Fitting a helical minibinder to MraZ

A protein surface rich in charged and polar groups is awkward to bind. Those groups are already well served by water, so a binder that covers them has to offer suitable partners while also matching the shape beneath. The transcriptional regulator MraZ from Geobacter metallireducens posed this problem for a 65-residue minibinder, at a site made mostly of strands and loops.

The target sequence: MFRGIYETTIDAKGRTSLPARFRDVLVESFGDERFFVTNSVPVDLGGGVYSSGLLIFPYQEWFIFEESFLNGKGLTSAQRNSIMRTIVAPAVECSADKLGRVLVPPHLRKNAVLEREILFVGAMKKVEIWSQSEWDKVRAHDMKAFPSDSEAVAELGL

The starting binder: YEELYDRLWARMNQMYNPGEGITLEDLKEFADAGDRAEESGDPADWDAAFELAARLFRRARRRLQ

Predicted structure:
Amino acid sequence: MFRGIYETTIDAKGRTSLPARFRDVLVESFGDERFFVTNSVPVDLGGGVYSSGLLIFPYQEWFIFEESFLNGKGLTSAQRNSIMRTIVAPAVECSADKLGRVLVPPHLRKNAVLEREILFVGAMKKVEIWSQSEWDKVRAHDMKAFPSDSEAVAELGL
Amino acid sequence: YEELYDRLWARMNQMYNPGEGITLEDLKEFADAGDRAEESGDPADWDAAFELAARLFRRARRRLQ
Repeated sequence: MFRGIYETTIDAKGRTSLPARFRDVLVESFGDERFFVTNSVPVDLGGGVYSSGLLIFPYQEWFIFEESFLNGKGLTSAQRNSIMRTIVAPAVECSADKLGRVLVPPHLRKNAVLEREILFVGAMKKVEIWSQSEWDKVRAHDMKAFPSDSEAVAELGL
Repeated sequence: YEELYDRLWARMNQMYNPGEGITLEDLKEFADAGDRAEESGDPADWDAAFELAARLFRRARRRLQ
């Protein structure tokens, strides 16, 4: 599973390096070095402002999602179109080249407002990519929902 | 120019993770130099990027001693 937060850089052409630990997890835990990159699920930060980040799916995990989306019930036509255009349509298949490069396409870099410094964040079965500035906003937002001093936290062994 | 840049980039990233003396700031400096050279197309900017890489590699080796 993916764990850890790794800082690195991305250049103006979208070249970056997937952390070596995460490349190892792709092979060891998911059996395939290929993956898909797309936009993150938007988080409402308040006032109609939404988070902007990217999401990496291991190769087979992408098709599990795709099948679930195609067979899913309970979504309105508007919701289905939103997911289609936000997550499915922009997705790009990637892998590291022989120099260890991962190329993030322009449309994804622009949408996620990626800057020189980026973060790779392990999220169990997926990896997130954030600019530092977007990460700070999302983290601050998520702290509001943390169930501090709750029995639920104690039941998790925290 | 680009081929040499790519090789230096790859080496520098290998030294950054697992921490062989290249820092995040070094990666940022090199990426900035590469972006300037790519945007300008000026051979002098490419030469500056390569000289920077040499300095960064020397600095990295000193950190390991």

All structures were computed, and each mutation's effect on binding was predicted rather than measured. Every design was made from the running best and compared with it.

The first design put valine in place of Ala31, in the binder's second helix, and was predicted to improve binding. Alanine had rested against the target's Arg116. Valine kept that contact and also reached target Asp11, which now packed against binder Asp35 as well. Its extra methyl groups probably filled space that alanine had left open. This design became the running best.

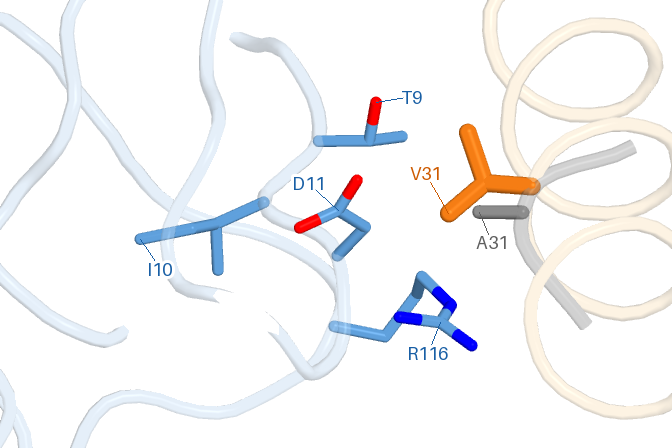
Valine (orange) in place of Ala31 (gray), with target residues Thr9, Ile10, Asp11 and Arg116 in blue. Throughout, dashed lines are the polar contacts of just the one model drawn; the text follows the consensus of the predictions, so the two can differ.

Asparagine in place of Val31 was predicted to impair binding. The new residue hydrogen-bonded to target Thr9 and, through backbone, to target Arg116, but neither it nor binder Asp35 packed against target Asp11 any longer. An amide gives up water when it enters an interface, and the new bonds may not have repaid that cost.

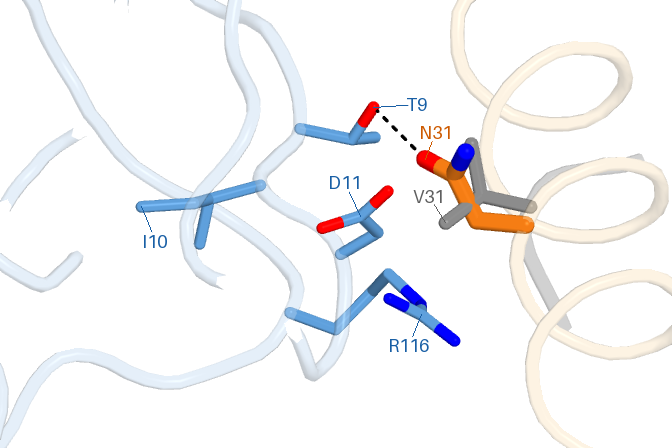
Asparagine in place of Val31, near target Thr9, Asp11 and Arg116.

Lysine in place of Arg36, also in the second helix, left predicted binding about the same. Neither side chain made lasting contact with MraZ, and the exchange preserved the positive charge. The running best kept its arginine.

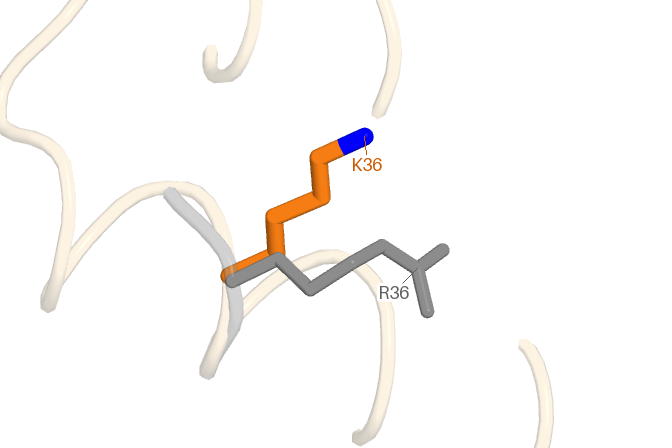
Lysine in place of Arg36, with no target residue near enough to show.

With tyrosine in place of Val31, predicted binding was greatly impaired. The ring touched target Thr9 and Ile10 in addition to Asp11 and Arg116, while binder Leu24 lost its packing against target Glu117. So bulky a group may have kept the rest of the helix from settling properly.

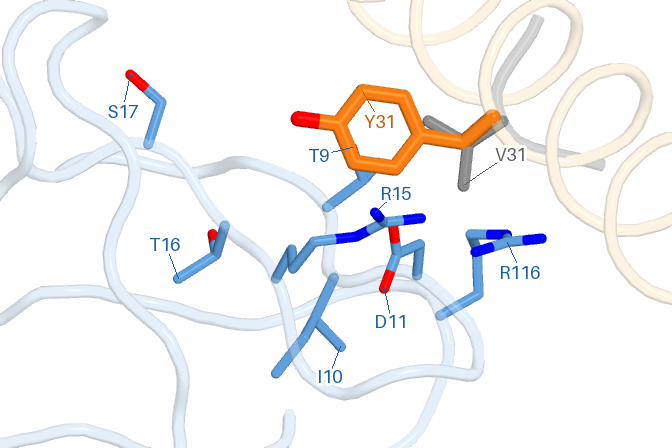
Tyrosine in place of Val31, among target residues including Thr9, Ile10, Asp11 and Arg116.

Histidine in place of Asp35 was predicted to impair binding severely. From the second helix, aspartate had formed a salt bridge with target Arg116, hydrogen-bonded to the backbone of target Ala12, and packed against both Ala12 and the like-charged Asp11. The mutant could not be placed reliably on MraZ, so its contacts were unknown. Losing the carboxylate was a plausible cause.

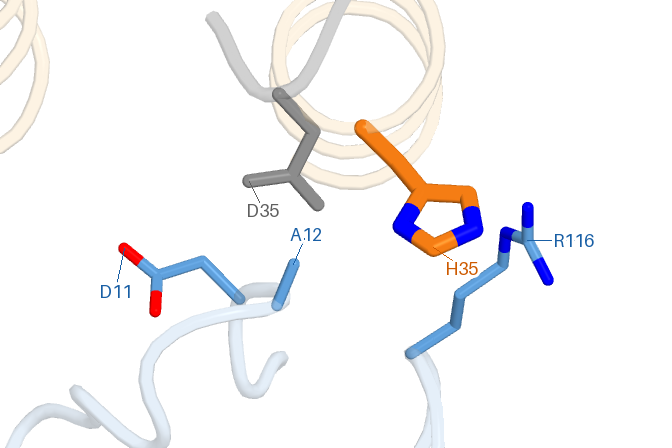
Histidine in place of Asp35, with target Asp11, Ala12 and Arg116.

In the first helix, glutamate in place of Asn17 was predicted to improve binding. Asparagine had only grazed target Pro19 and Ala20. Glutamate lay against the proline and hydrogen-bonded to the alanine's backbone, suggesting that its longer reach helped. Binder Leu27 also gained contact with target Thr9. The mutation joined Val31 in the running best.

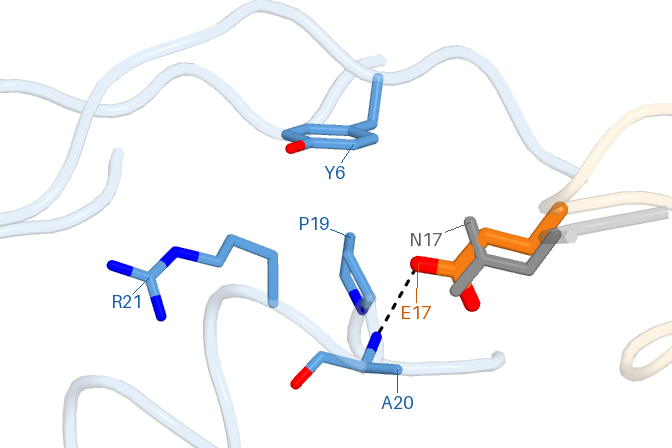
Glutamate in place of Asn17, beside target Tyr6, Pro19, Ala20 and Arg21.

Next door, histidine in place of Tyr16 made little difference to predicted binding. It retained tyrosine's hydrogen bond to the backbone of target Glu7 but gave up the packing against that residue. The hydrogen bond, which either ring can supply, may have been the more useful interaction. Tyrosine stayed.

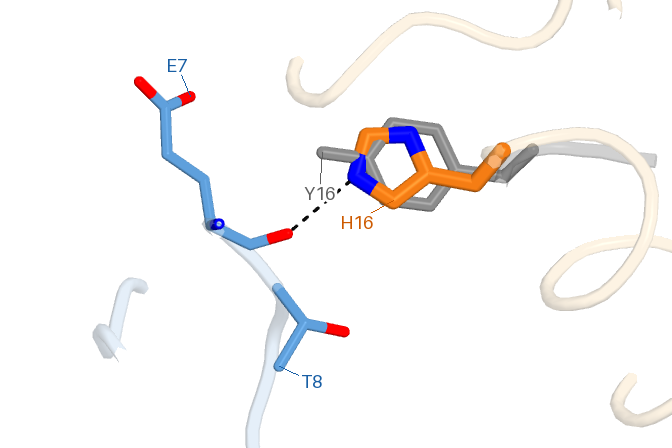
Histidine in place of Tyr16, next to target Glu7 and Thr8.

Phenylalanine in place of Trp9, in the first helix, was predicted to impair binding. Tryptophan had spread across target Thr16, Ser17 and Arg101, whereas the smaller ring reached only Arg101. Binder Leu27 also lost touch with target Thr9. This patch seemed to reward the breadth of the indole, beyond aromatic character alone.

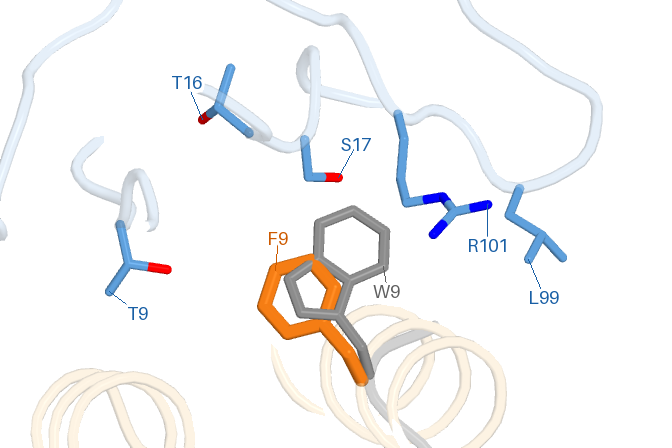
Phenylalanine in place of Trp9, with target residues including Thr16, Ser17 and Arg101.

Arginine in place of Pro18, in the same helix, was predicted to improve binding. Neither residue had a persistent partner on MraZ, but the contacts elsewhere shifted. Binder Asn13 and Glu17 gained hydrogen bonds to target Ser17, and Glu17 released the backbone of target Ala20. Binder Trp9 left target Thr16, and binder Glu38 lost a salt bridge to target Arg15. Removing proline's constraint on the backbone may have let the helix adjust, though the contacts did not settle the cause. Arg18 was carried into the running best.

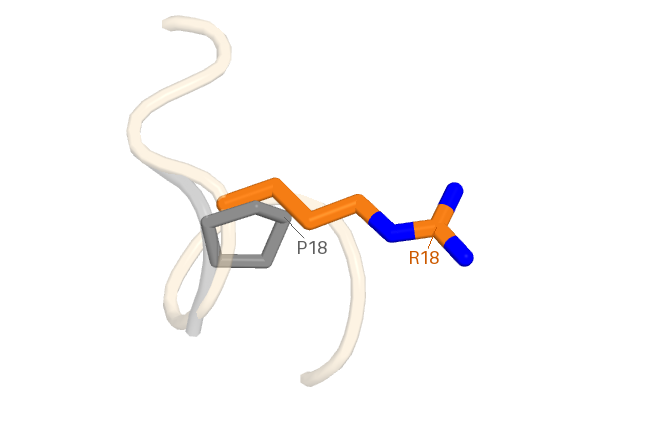
Arginine in place of Pro18, with no target residue close enough to appear.

Phenylalanine in place of Val31 brought a large predicted loss of binding. Like tyrosine, it added contacts with target Thr9 and Ile10, and it also gained a backbone hydrogen bond with target Arg116. Despite extra packing along the first helix, binder Asn13 lost its hydrogen bond to target Ser17, and binder Glu38 came near the like charge of target Asp11. The similar outcomes for the two rings pointed to bulk rather than tyrosine's hydroxyl.

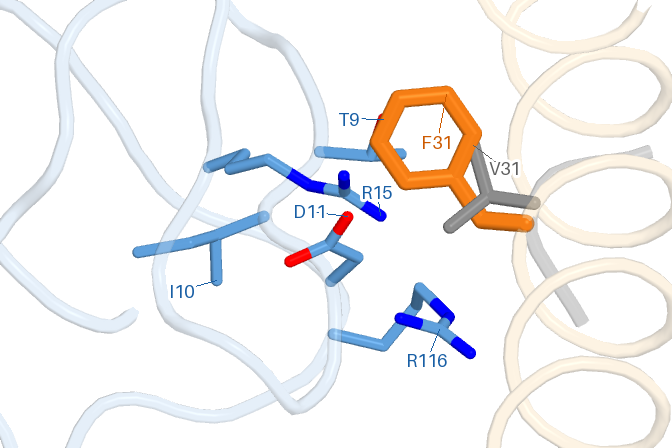
Phenylalanine in place of Val31, with target Thr9, Ile10, Asp11, Arg15 and Arg116.

Leucine in place of Val31 was predicted to impair binding. It stayed against target Arg116 but traded target Asp11 for Thr9. Binder Leu27 and Lys28 both lost their packing against that threonine, as did binder Asp35 against Asp11. The longer side chain appeared to gain its new contact at its neighbors' expense.

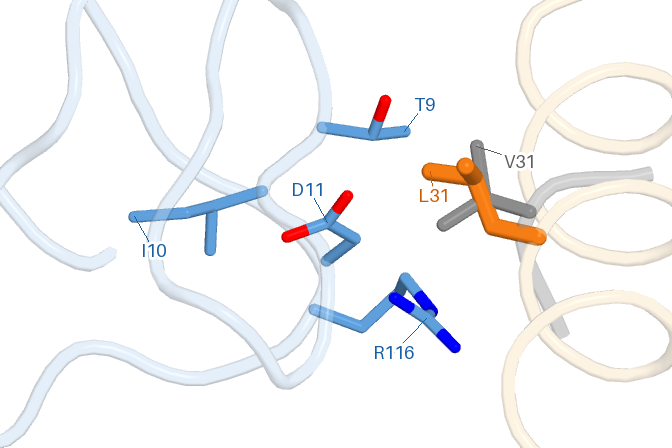
Leucine in place of Val31, facing target Thr9, Ile10, Asp11 and Arg116.

Predicted binding was essentially unchanged with serine in place of Asp32. At this second-helix position, a salt bridge to target Arg116 became a hydrogen bond to the same residue. A neutral polar partner may have sufficed because binder Asp35 still offered the arginine a negative charge. The running best retained Asp32.

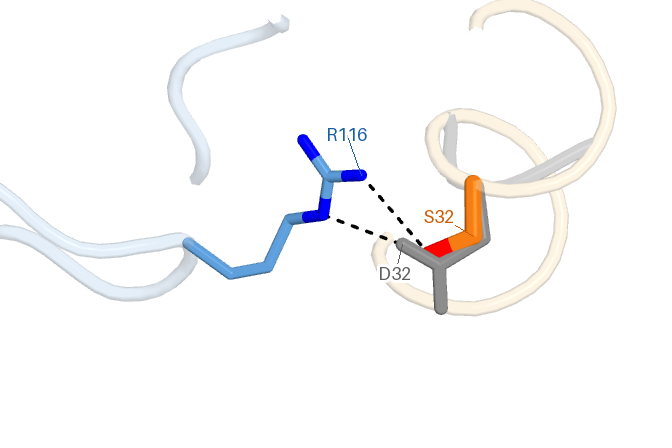
Serine in place of Asp32, alongside target Arg116.

Lysine in place of Asn13, in the first helix, was predicted to impair binding sharply. It kept the hydrogen bond to target Ser17, packed against that serine and bonded to the backbone of target Leu99. However, it also brought a positive charge close to target Arg23, and binder Glu17 lost its own bond to Ser17. The repulsion and the lost bond probably outweighed the additions.

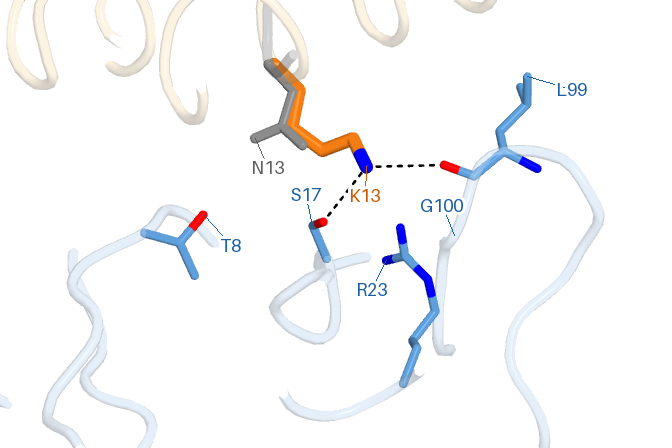
Lysine in place of Asn13, near target Ser17, Arg23 and Leu99.

Isoleucine in place of Val31 was predicted to impair binding. It preserved valine's contacts with target Asp11 and Arg116 and added target Thr9, while binder Lys28 lost its packing there. Binder Glu38 regained a salt bridge with target Arg15. Isoleucine branches like valine and has just one more carbon, so the space here seemed to be tightly limited.

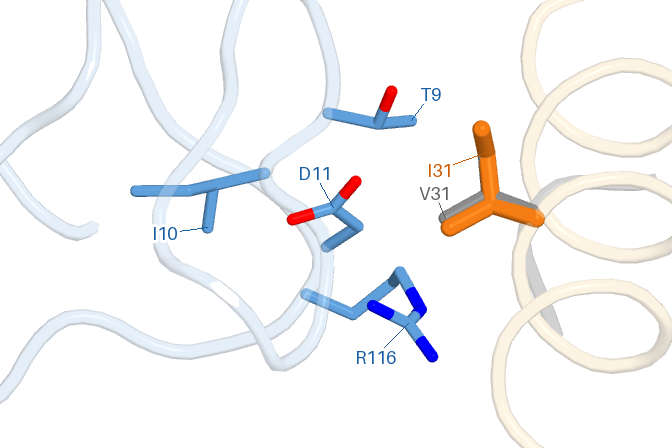
Isoleucine in place of Val31, with target Thr9, Ile10, Asp11 and Arg116.

Glutamate in place of Val31 also impaired predicted binding. It formed a salt bridge with target Arg116 and a hydrogen bond with target Thr9, but gave up valine's packing. Binder Asp35 lost its contact with target Asp11 and its bond to the backbone of target Ala12. The first helix gained some packing, though binder Asn13 no longer hydrogen-bonded to target Ser17. Another carboxylate may have been hard to accommodate in this already acidic corner.

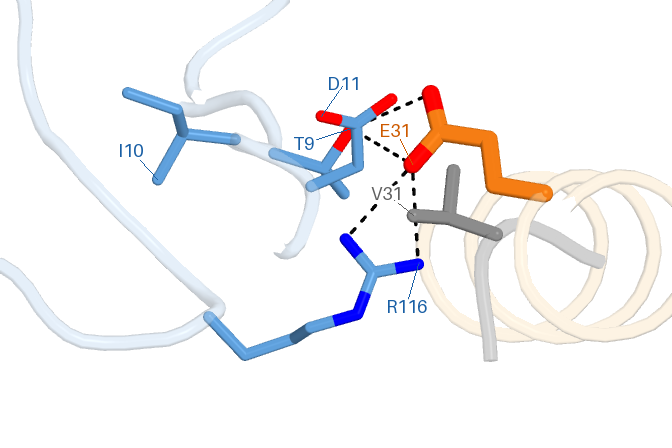
Glutamate in place of Val31, beside target Thr9, Asp11 and Arg116.

Phenylalanine in place of Lys28, in the second helix, was predicted to impair binding greatly. Lysine had lain against target Thr9 and Arg116 while forming a salt bridge with target Glu117. The ring touched the same residues but offered the glutamate no charge, which likely explained much of the loss. Among other shifts, binder Leu27 left target Thr9 and binder Asn13 lost its hydrogen bond to target Ser17.

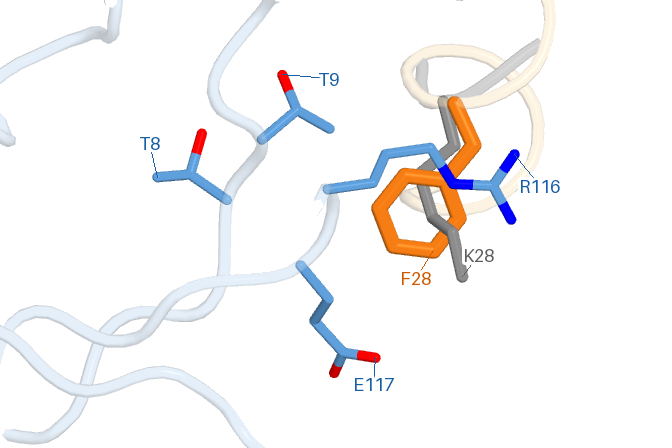
Phenylalanine in place of Lys28, with target Thr8, Thr9, Arg116 and Glu117.

With isoleucine in place of Asp35, predicted binding fell steeply. Of aspartate's contacts, only the packing against target Ala12 survived, without the backbone hydrogen bond or the salt bridge to target Arg116. Binder Asn13 again lost its bond to target Ser17. Together with the histidine result, this suggested that aspartate's polar interactions were worth more than any repulsion from target Asp11.

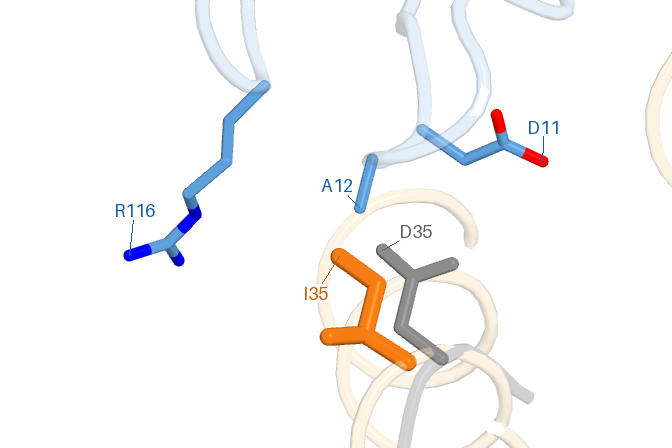
Isoleucine in place of Asp35, near target Asp11, Ala12 and Arg116.

The best design overall carried valine in place of Ala31, glutamate in place of Asn17 and arginine in place of Pro18. It was predicted to bind far better than the starting binder, and its interface was modelled with confidence.

Its sequence: YEELYDRLWARMNQMYERGEGITLEDLKEFVDAGDRAEESGDPADWDAAFELAARLFRRARRRLQ

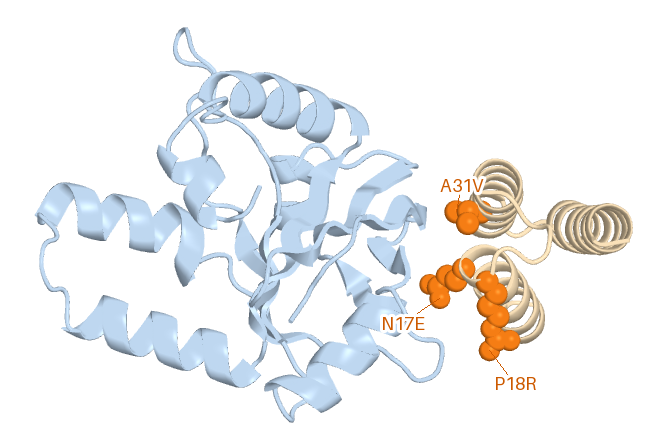
The final complex, with MraZ in pale blue, the binder in pale orange and the side chains that differ from the start as orange spheres.

On the binder's second helix, the predictions favored matched charges around a small nonpolar contact. That meant aspartate at position 35 for target Arg116 and the Ala12 backbone, lysine at 28 for target Glu117, and valine at 31 against target Asp11 and Arg116. Smaller, larger and polar residues all fared worse at 31, and aromatic rings fared worst. Binder Leu24 and Leu27 added packing, and binder Glu38 paired with target Lys13, although these positions were never varied.

On the first helix, the predictions favored a broad tryptophan at position 9 against target Ser17 and Arg101, with asparagine at 13 and glutamate at 17 hydrogen-bonding to that serine. Arginine was preferred to proline at 18, apparently for indirect reasons. Binder positions 16, 32 and 36 each tolerated the polar substitute tried. The changes to avoid were a positive charge near target Arg23, hydrophobic replacements for the salt bridges at 28 and 35, and extra bulk at 31, even when it touched more of the target.